# Fitting a minibinder to a helical face of catalase

How can one small protein complement a surface that is both oily and charged? This site, on a catalase from Bacillota, sets aromatic rings and leucines beside lysine, arginine and histidine. A binder has to cover the nonpolar groups while leaving the polar ones with partners or access to water.

Target sequence: MHFWGHLKTVHRHRALVRKYCFRLGLYWQGLTHDLSKYAPVEFFAGVKYFQGDHSPNDAQRKAFGYSASWLHHKGRNRHHFEYWTDYSPTGEGIVGVEMPKKYVAEMFCDRLAASKVYRGDAFNPGDPYRFFLRGKQRRLLLHPATESLLETILIKLRDEGEDAAFDYIRHEVLGK

Starting binder, 74 residues: SMSDRERFSRIIKEPLIDLITDLLDAGREQGWSRVRRAYREYVGGRELASMSLEELLRAAAAMWLAMREDLRAQ

The two are predicted to dock like this:
């Protein structure tokens, strides 16, 4: 049943992101992470297009040319770089804006949690960086400073492990 | 086999238990007195697994609101 699978996936992901955010002292961000997933437009799209191993948003895009669920989600969740876009002051369309550090940190927690869930027991600290490298074409609106910071964090995770990456974010990125 | 009611209860209660546990652990680490008081009042010495869905929801809501007040006091 797609309903139960999707509900469990949402709960599992949110719980893991909350634990990571709490390690960084991001208590409200961890607690409220992805609450918009319970809005009907996002939740029932997730049920209807539940894949188990693929994004339901991608299935929705294939069916309709866009994902209403994703449009709703990115407009309400500051931990996605797509939220941080605006018109260029020089008039050449929509560009990326640099994300505040606390949302870069939440974005990292989100990506680490997703990697853990997707990889399961096969998870490797290099997996989030490998995924980052594969997705470069999809990040045309990611501000270069945000990209550089995220890449630095992901390389530290790969080379030095989770404790070192979380310590780096907490102390050097967030100044805690 | 599990009924739909039993599956729903399990799927909903587990995240609430995890949330309450995370809030209590953070409250102990950070010295959040309001969160710890809410846990004492709404959970006490009971096992979380034995609590009803309604009891878990009331405990989680109380601890969530208490955390908001403790964070304001920081």
């Amino acid at each position: 049943m797609h309903f139960w699978g999707h509900l469990k996936t949402v709960h599992r992901h949110r719980a893991l992101v909350r634990k990571y955010c709490f390690r960084l002292g991001l208590y409200w961000q961890g607690l409220t992470h992805d609450l918009s997933k319970y809005a009907p437009v996002e939740f029932f799209a997730g049920v209807k297009y539940f894949q188990g191993d693929h994004s339901p948003n991608d299935a929705q895009r294939k069916a309709f040319g866009y994902s209403a669920s994703w449009l709703h989600h990115k407009g309400r969740n500051r931990h996605h770089f797509e939220y941080w876009t605006d018109y260029s002051p020089t008039g050449e369309g929509i560009v990326g804006v640099e994300m505040p550090k606390k949302y870069v940190a939440e974005m990292f927690c989100d990506r680490l949690a997703a990697s853990k869930v997707y990889r399961g027991d096969a998870f490797n600290p290099g997996d989030p960086y490998r995924f980052f490298l594969r997705g470069k074409q999809r990040r045309l609106l990611l501000h270069p400073a945000t990209e550089s910071l995220l890449e630095t964090i992901l390389i530290k995770l790969r080379d030095e492990g989770e404790d070192a990456a979380f310590d780096y974010i907490r102390h050097e990125v967030l100044g805690k | 086999s599990m009924s739909d009611r039993e599956r729903f209860s399990r799927i909903i209660k587990e995240p609430l238990i995890d949330l309450i546990t995370d809030l209590l652990d953070a409250g102990r680490e950070q010295g959040w007195s309001r969160v710890r008081r809410a846990y004492r009042e709404y959970v006490g010495g009971r096992e979380l697994a034995s609590m009803s869905l309604e009891e878990l929801l009331r405990a989680a809501a109380a601890m969530w609101l208490a955390m908001r007040e403790d964070l304001r006091a920081q």

All structures and effects on binding described here are computed predictions, not laboratory measurements. Each variant carries one or more swaps in the binder and is compared with the parent, the best design up to that point.

## 1. L71V

Leu71, in the binder's third helix, rests against target Tyr27 and Trp28. What happens when it becomes valine?

The variant is predicted to bind worse, so the parent stays. No reliable pose emerges to show the new contacts, but valine is shorter and less suited to a helix, and either property could matter.

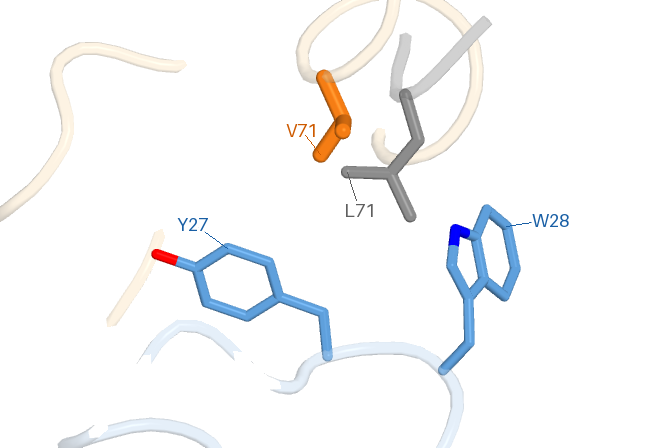
The L71V swap, with the old side chain in gray, the new one in orange, and target Tyr27 and Trp28 in blue. Dashes in these pictures mark polar contacts in a single prediction; the description keeps to bonds found in a majority of the models.

## 2. L19T/L23Y/A26W

In the binder's first helix, Leu19 touches target Arg18, while Leu23 and Ala26 meet target Phe22. How do threonine, tyrosine and tryptophan fare in their respective places?

They bring a large predicted loss and are dropped. The binder cannot be placed with confidence. Two bulky rings may crowd target Phe22, and threonine offers less nonpolar surface, but the three effects cannot be separated.

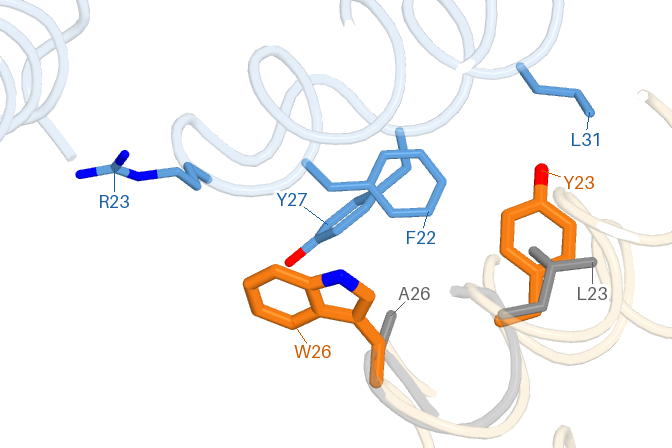
L23Y and A26W beside target Phe22, Arg23, Tyr27 and Leu31.

## 3. L71Y

What if binder Leu71, next to target Tyr27 and Trp28, takes on an aromatic ring of its own?

The tyrosine variant comes out behind in the prediction. It keeps the contact with target Tyr27 but loses Trp28. Since valine also falls short, leucine's size and shape seem to suit this spot, and it stays.

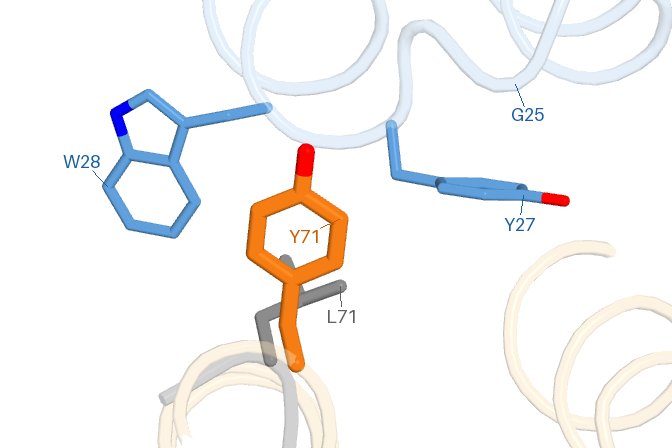
L71Y near target Tyr27 and Trp28.

## 4. Q30K

Gln30, in the binder's first helix, lies against target Tyr27 and hydrogen bonds to it. What does lysine do here?

Predicted binding is weaker, and glutamine is retained. The pose is uncertain, though a plausible reason is that lysine replaces a neutral hydrogen-bonding amide with a positive charge near an already basic surface.

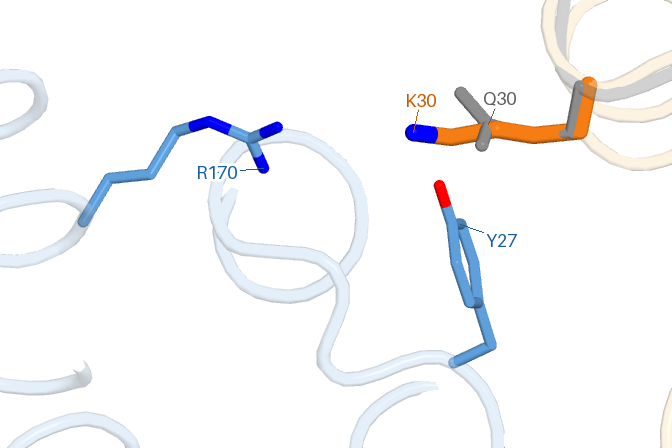
Q30K with target Tyr27 and Arg170.

## 5. I12M

Ile12, in the binder's first helix, only grazes target Leu7 and His11. How does methionine compare?

It is predicted to boost binding greatly, and this variant becomes the parent. Met12 settles against target His11. Its longer, flexible side chain probably reaches a ring that the branched isoleucine could hardly cover.

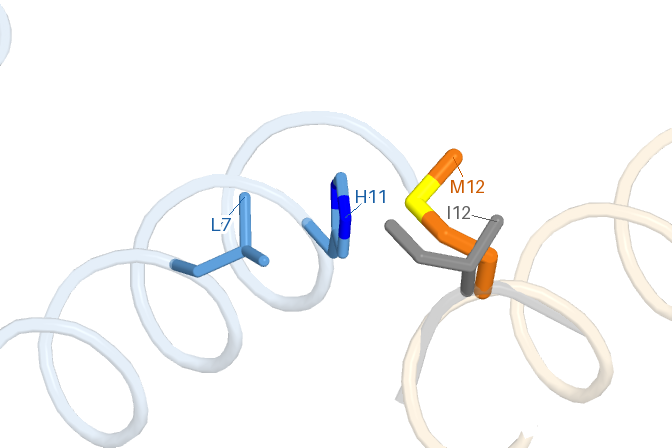
I12M beside target Leu7 and His11.

## 6. F8Y

Phe8, in the binder's first helix, now contacts target Trp4 and Leu7. What follows from adding a hydroxyl to its ring?

The swap is predicted to diminish binding and is not kept. Tyrosine touches the same residues, so the contacts do not explain the loss. Its hydroxyl may be costly to remove from water in such nonpolar surroundings.

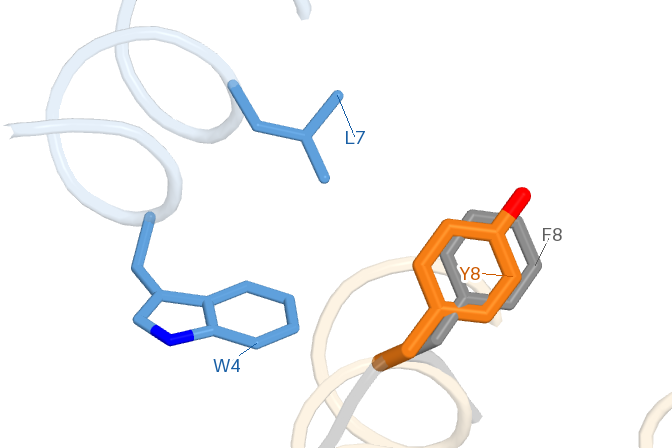
F8Y next to target Trp4 and Leu7.

## 7. D18W/W32D/W64I

The binder's first-helix Asp18 forms salt bridges with target Arg18 and Lys19. Its loop residue Trp32 touches target Tyr27, and its third-helix Trp64 meets target Trp28 and Leu31. What if they become tryptophan, aspartate and isoleucine?

The variant comes out far behind in the prediction and is set aside. Binder Trp18 lies against target Arg12 and Ala15 without the salt bridges, while binder Asp32 finds no steady partner and Ile64 keeps its predecessor's neighbors. Target Tyr27 gains contact with binder Ala26 but loses Gln30, hydrogen bond included. The missing polar pairings are a likely cost, although no single swap can be blamed.

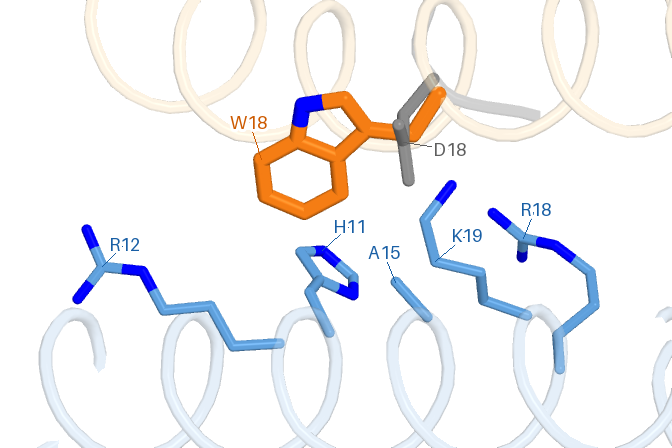
D18W among target Arg12, Ala15, Arg18 and Lys19.

## 8. M12S/L19M/Q30K

Binder Met12, Leu19 and Gln30 engage target His11, Arg18 and Tyr27, respectively. How does the first helix fare with serine, methionine and lysine instead?

Predicted binding is much weaker, with no trustworthy pose, and the parent stands. Q30K was unfavorable alone, and serine probably gives up packing against target His11. The effect of L19M remains unknown.

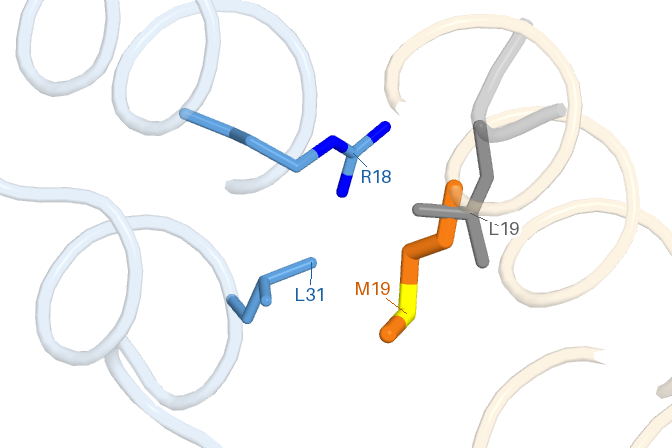
L19M with target Arg18 and Leu31.

## 9. M12S

What happens if serine alone replaces binder Met12, which lies against target His11?

The result is a predicted loss, so methionine stays. Serine does form a hydrogen bond to target His11. Taken with the isoleucine comparison, this suggests that covering the ring is worth more than a hydrogen bond that must compete with water.

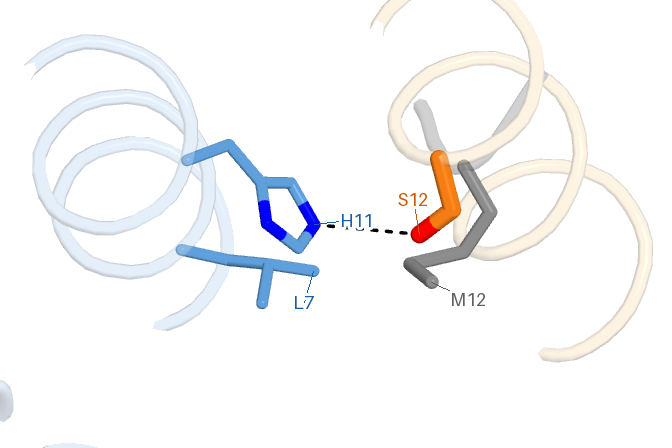
M12S beside target Leu7 and His11.

## 10. R68A

Arg68, in the binder's third helix, leans on target Trp28. What comes of trimming it to alanine?

The variant is predicted to bind worse and is dropped. Ala68 still touches target Trp28, and binder Leu23 picks up target Leu31, but binder Asp18 loses its salt bridges to target Arg18 and Lys19. Arginine may therefore help set how the whole binder sits.

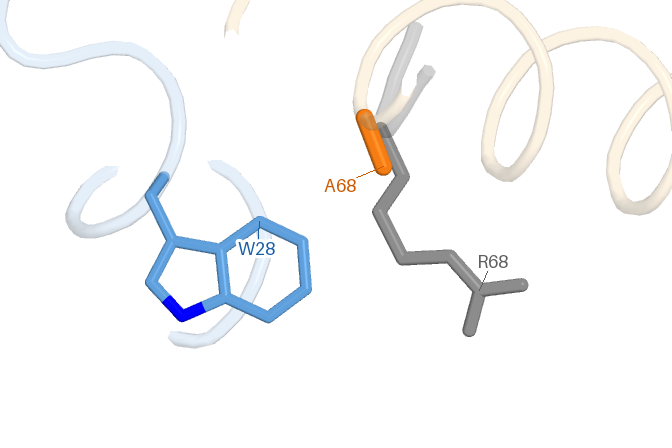
R68A next to target Trp28.

## 11. W64M

Binder Trp64 presses against target Trp28 and Leu31 from the third helix. How does a slimmer methionine compare?

Predicted binding is stronger, and W64M joins I12M in the parent. Met64 touches only target Leu31, which now also meets binder Leu23. Removing the bulky ring may let the first helix settle more snugly, outweighing the lost contact with target Trp28.

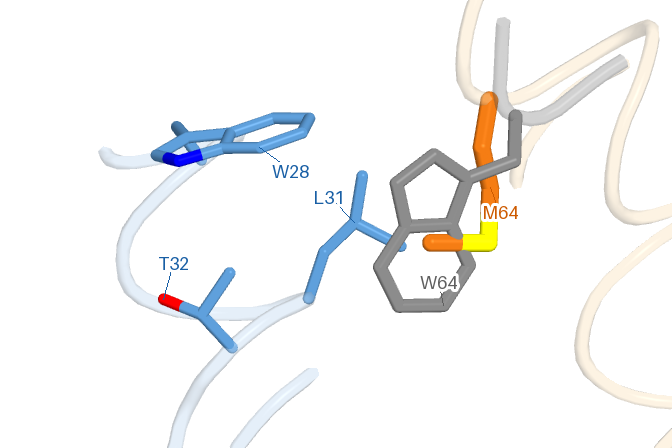
W64M near target Trp28, Leu31 and Thr32.

## 12. R5A

Arg5, early in the binder's first helix, makes no lasting contact with the target. What does alanine do there?

Predicted binding is about the same, and the parent is retained. Alanine finds no steady partner either, so this side chain probably contributes little to the interface.

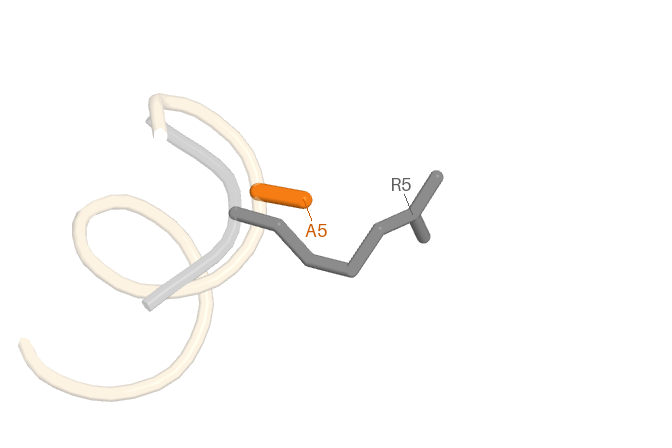
R5A, with no target residue near enough to be drawn.

## 13. R68A

With Met64 in the parent, binder Arg68 still rests on target Trp28. How does alanine fare in this setting?

It again comes out behind in the prediction and is not kept. Binder Ala68 touches target Trp28, as does binder Leu71, but binder Leu23 parts from target Leu31. The salt bridges of binder Asp18 vanish once more, supporting the idea that position 68 influences distant contacts.

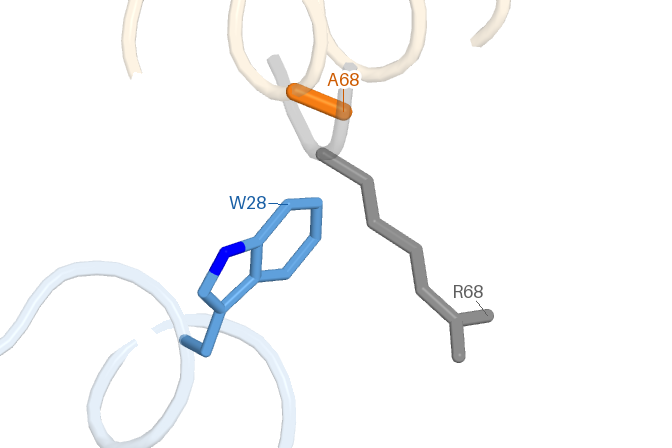
R68A in the Met64 parent, beside target Trp28.

## 14. R68M

Methionine has much of arginine's length without its charge. What happens when it takes the place of binder Arg68 against target Trp28?

The predicted loss is large, and arginine stays. Met68 touches target Trp28, but binder Met67 no longer does, and binder Asp18 again loses its salt bridges. Length alone appears insufficient, which points to a role for arginine's charged tip.

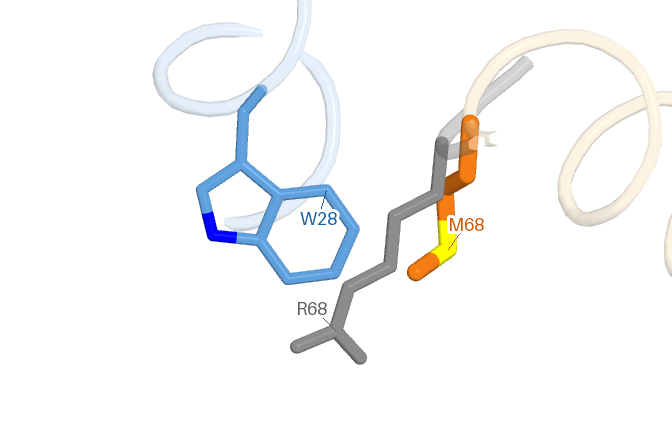
R68M next to target Trp28.

## 15. D25E/M64A/Q74E

The binder's first-helix Asp25 and terminal Gln74 have no steady target partners, while its Met64 touches target Leu31. What if the first two become glutamate and the methionine becomes alanine?

The variant comes out ahead in the prediction, and all three swaps enter the parent. Neither glutamate makes a lasting contact, and Ala64 only brushes target Trp28 and Leu31. Binder Leu19 takes over from Leu23 against target Leu31. Less bulk at position 64 may ease packing, and extra negative charge may suit the basic site, but neither effect is isolated.

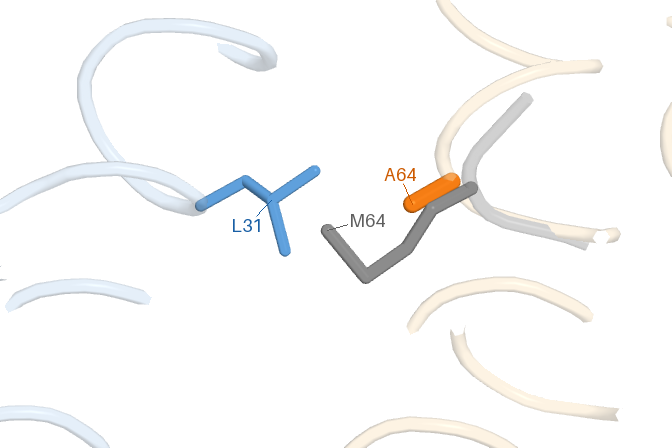
M64A near target Leu31.

## 16. D18Q/D22W/R68V

Binder Asp18 and Asp22 both pair with target Arg18 and Lys19 from the first helix. Asp22 also touches target Phe22, and binder Arg68 meets target Trp28. How do glutamine, tryptophan and valine fare at these positions?

They are predicted to diminish binding sharply and are dropped. No dependable pose is available. Removing both carboxylates is a likely cost, but other replacements of binder Arg68 were unfavorable alone, so the cause may be shared.

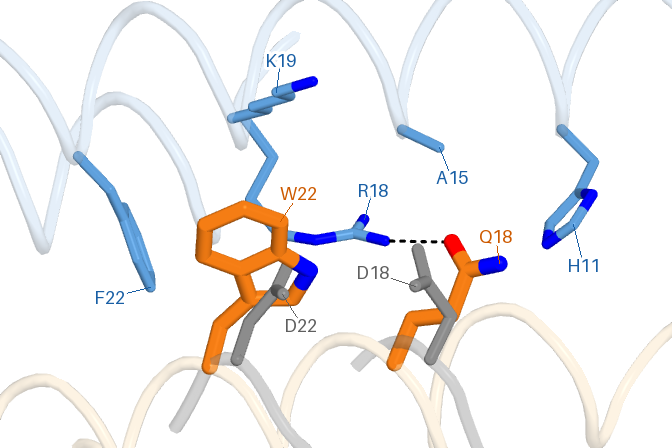
D18Q and D22W near target Arg18, Lys19 and Phe22.

## 17. D4E/D22N/L71Y

The binder's first-helix Asp4 touches target Trp4, and its Leu71 meets target Tyr27. Its Asp22 bridges to target Arg18 and Lys19 while touching Phe22. What follows from lengthening Asp4, neutralizing Asp22 and making Leu71 aromatic?

The variant is predicted to bind far worse, leaving the parent in place. Glu4 scarcely reaches target Trp4, while Tyr71 stays against target Tyr27. Asn22 still touches target Phe22 but trades its salt bridges for a hydrogen bond to target Arg18, and binder Asp18 loses target Lys19. Weaker charge pairing may add to the cost of L71Y, already unfavorable alone.

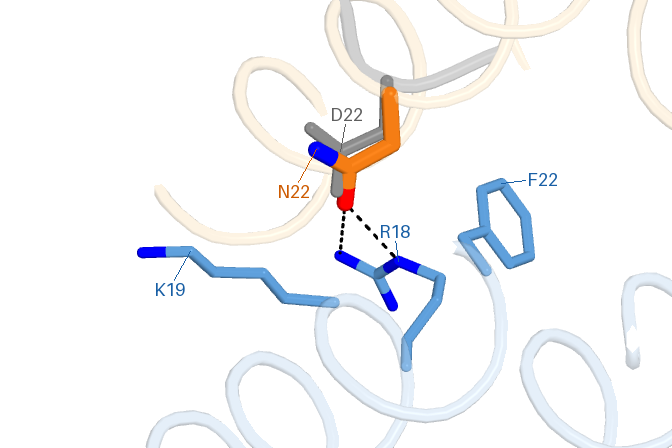
D22N with target Arg18, Lys19 and Phe22.

## 18. I11Y

Ile11, in the binder's first helix, nestles among target Trp4, Leu7 and Lys8. How does tyrosine compare?

Predicted binding is weaker, so isoleucine stays. Tyrosine retains target Trp4 and Leu7 but loses Lys8, while binder Phe8 gains target Phe3. The larger ring probably shifts the local packing into a poorer fit.

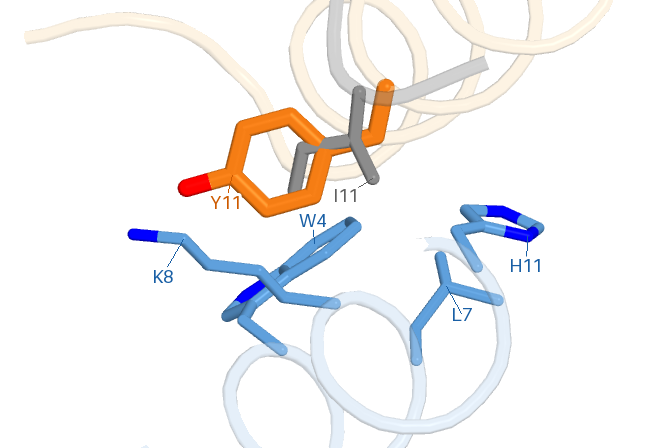
I11Y among target Trp4, Leu7, Lys8 and His11.

## What this target wants from a binder

The best design overall is variant 15, which carries I12M/D25E/W64A/Q74E relative to the start. It is predicted to bind far better than the starting binder, and its interface is modelled with confidence.

Final sequence: SMSDRERFSRIMKEPLIDLITDLLEAGREQGWSRVRRAYREYVGGRELASMSLEELLRAAAAMALAMREDLRAE

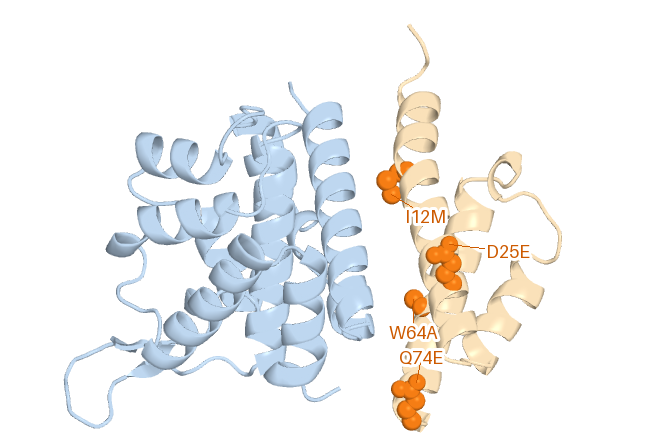
The final complex, with the target in pale blue, the binder in pale orange and side chains that differ from the start as orange spheres.

The predictions favor a first helix whose chemistry follows the target's surface. It begins with nonpolar Phe8 and Ile11 against target Trp4 and Leu7, and a long, flexible Met12 against target Leu7 and His11. Next, binder Asp18 and Asp22 supply negative charge to target Arg18 and Lys19, with binder Leu19 alongside and Leu23 and a small Ala26 against target Phe22. The evidence for this middle stretch comes only from combined swaps.

Around target Tyr27 and Trp28, the favored binder has a hydrogen-bonding Gln30, a charged Arg68 and an aliphatic Leu71, with Trp32 and Met67 adding packing. At position 64, methionine is preferred to tryptophan, and alanine appears in the best combination.

The predictions argue against tyrosine at binder positions 8, 11 and 71, serine at 12, lysine at 30, valine at 71, and replacing Arg68. Swaps that disturb the salt bridges, even from another helix, also deserve caution.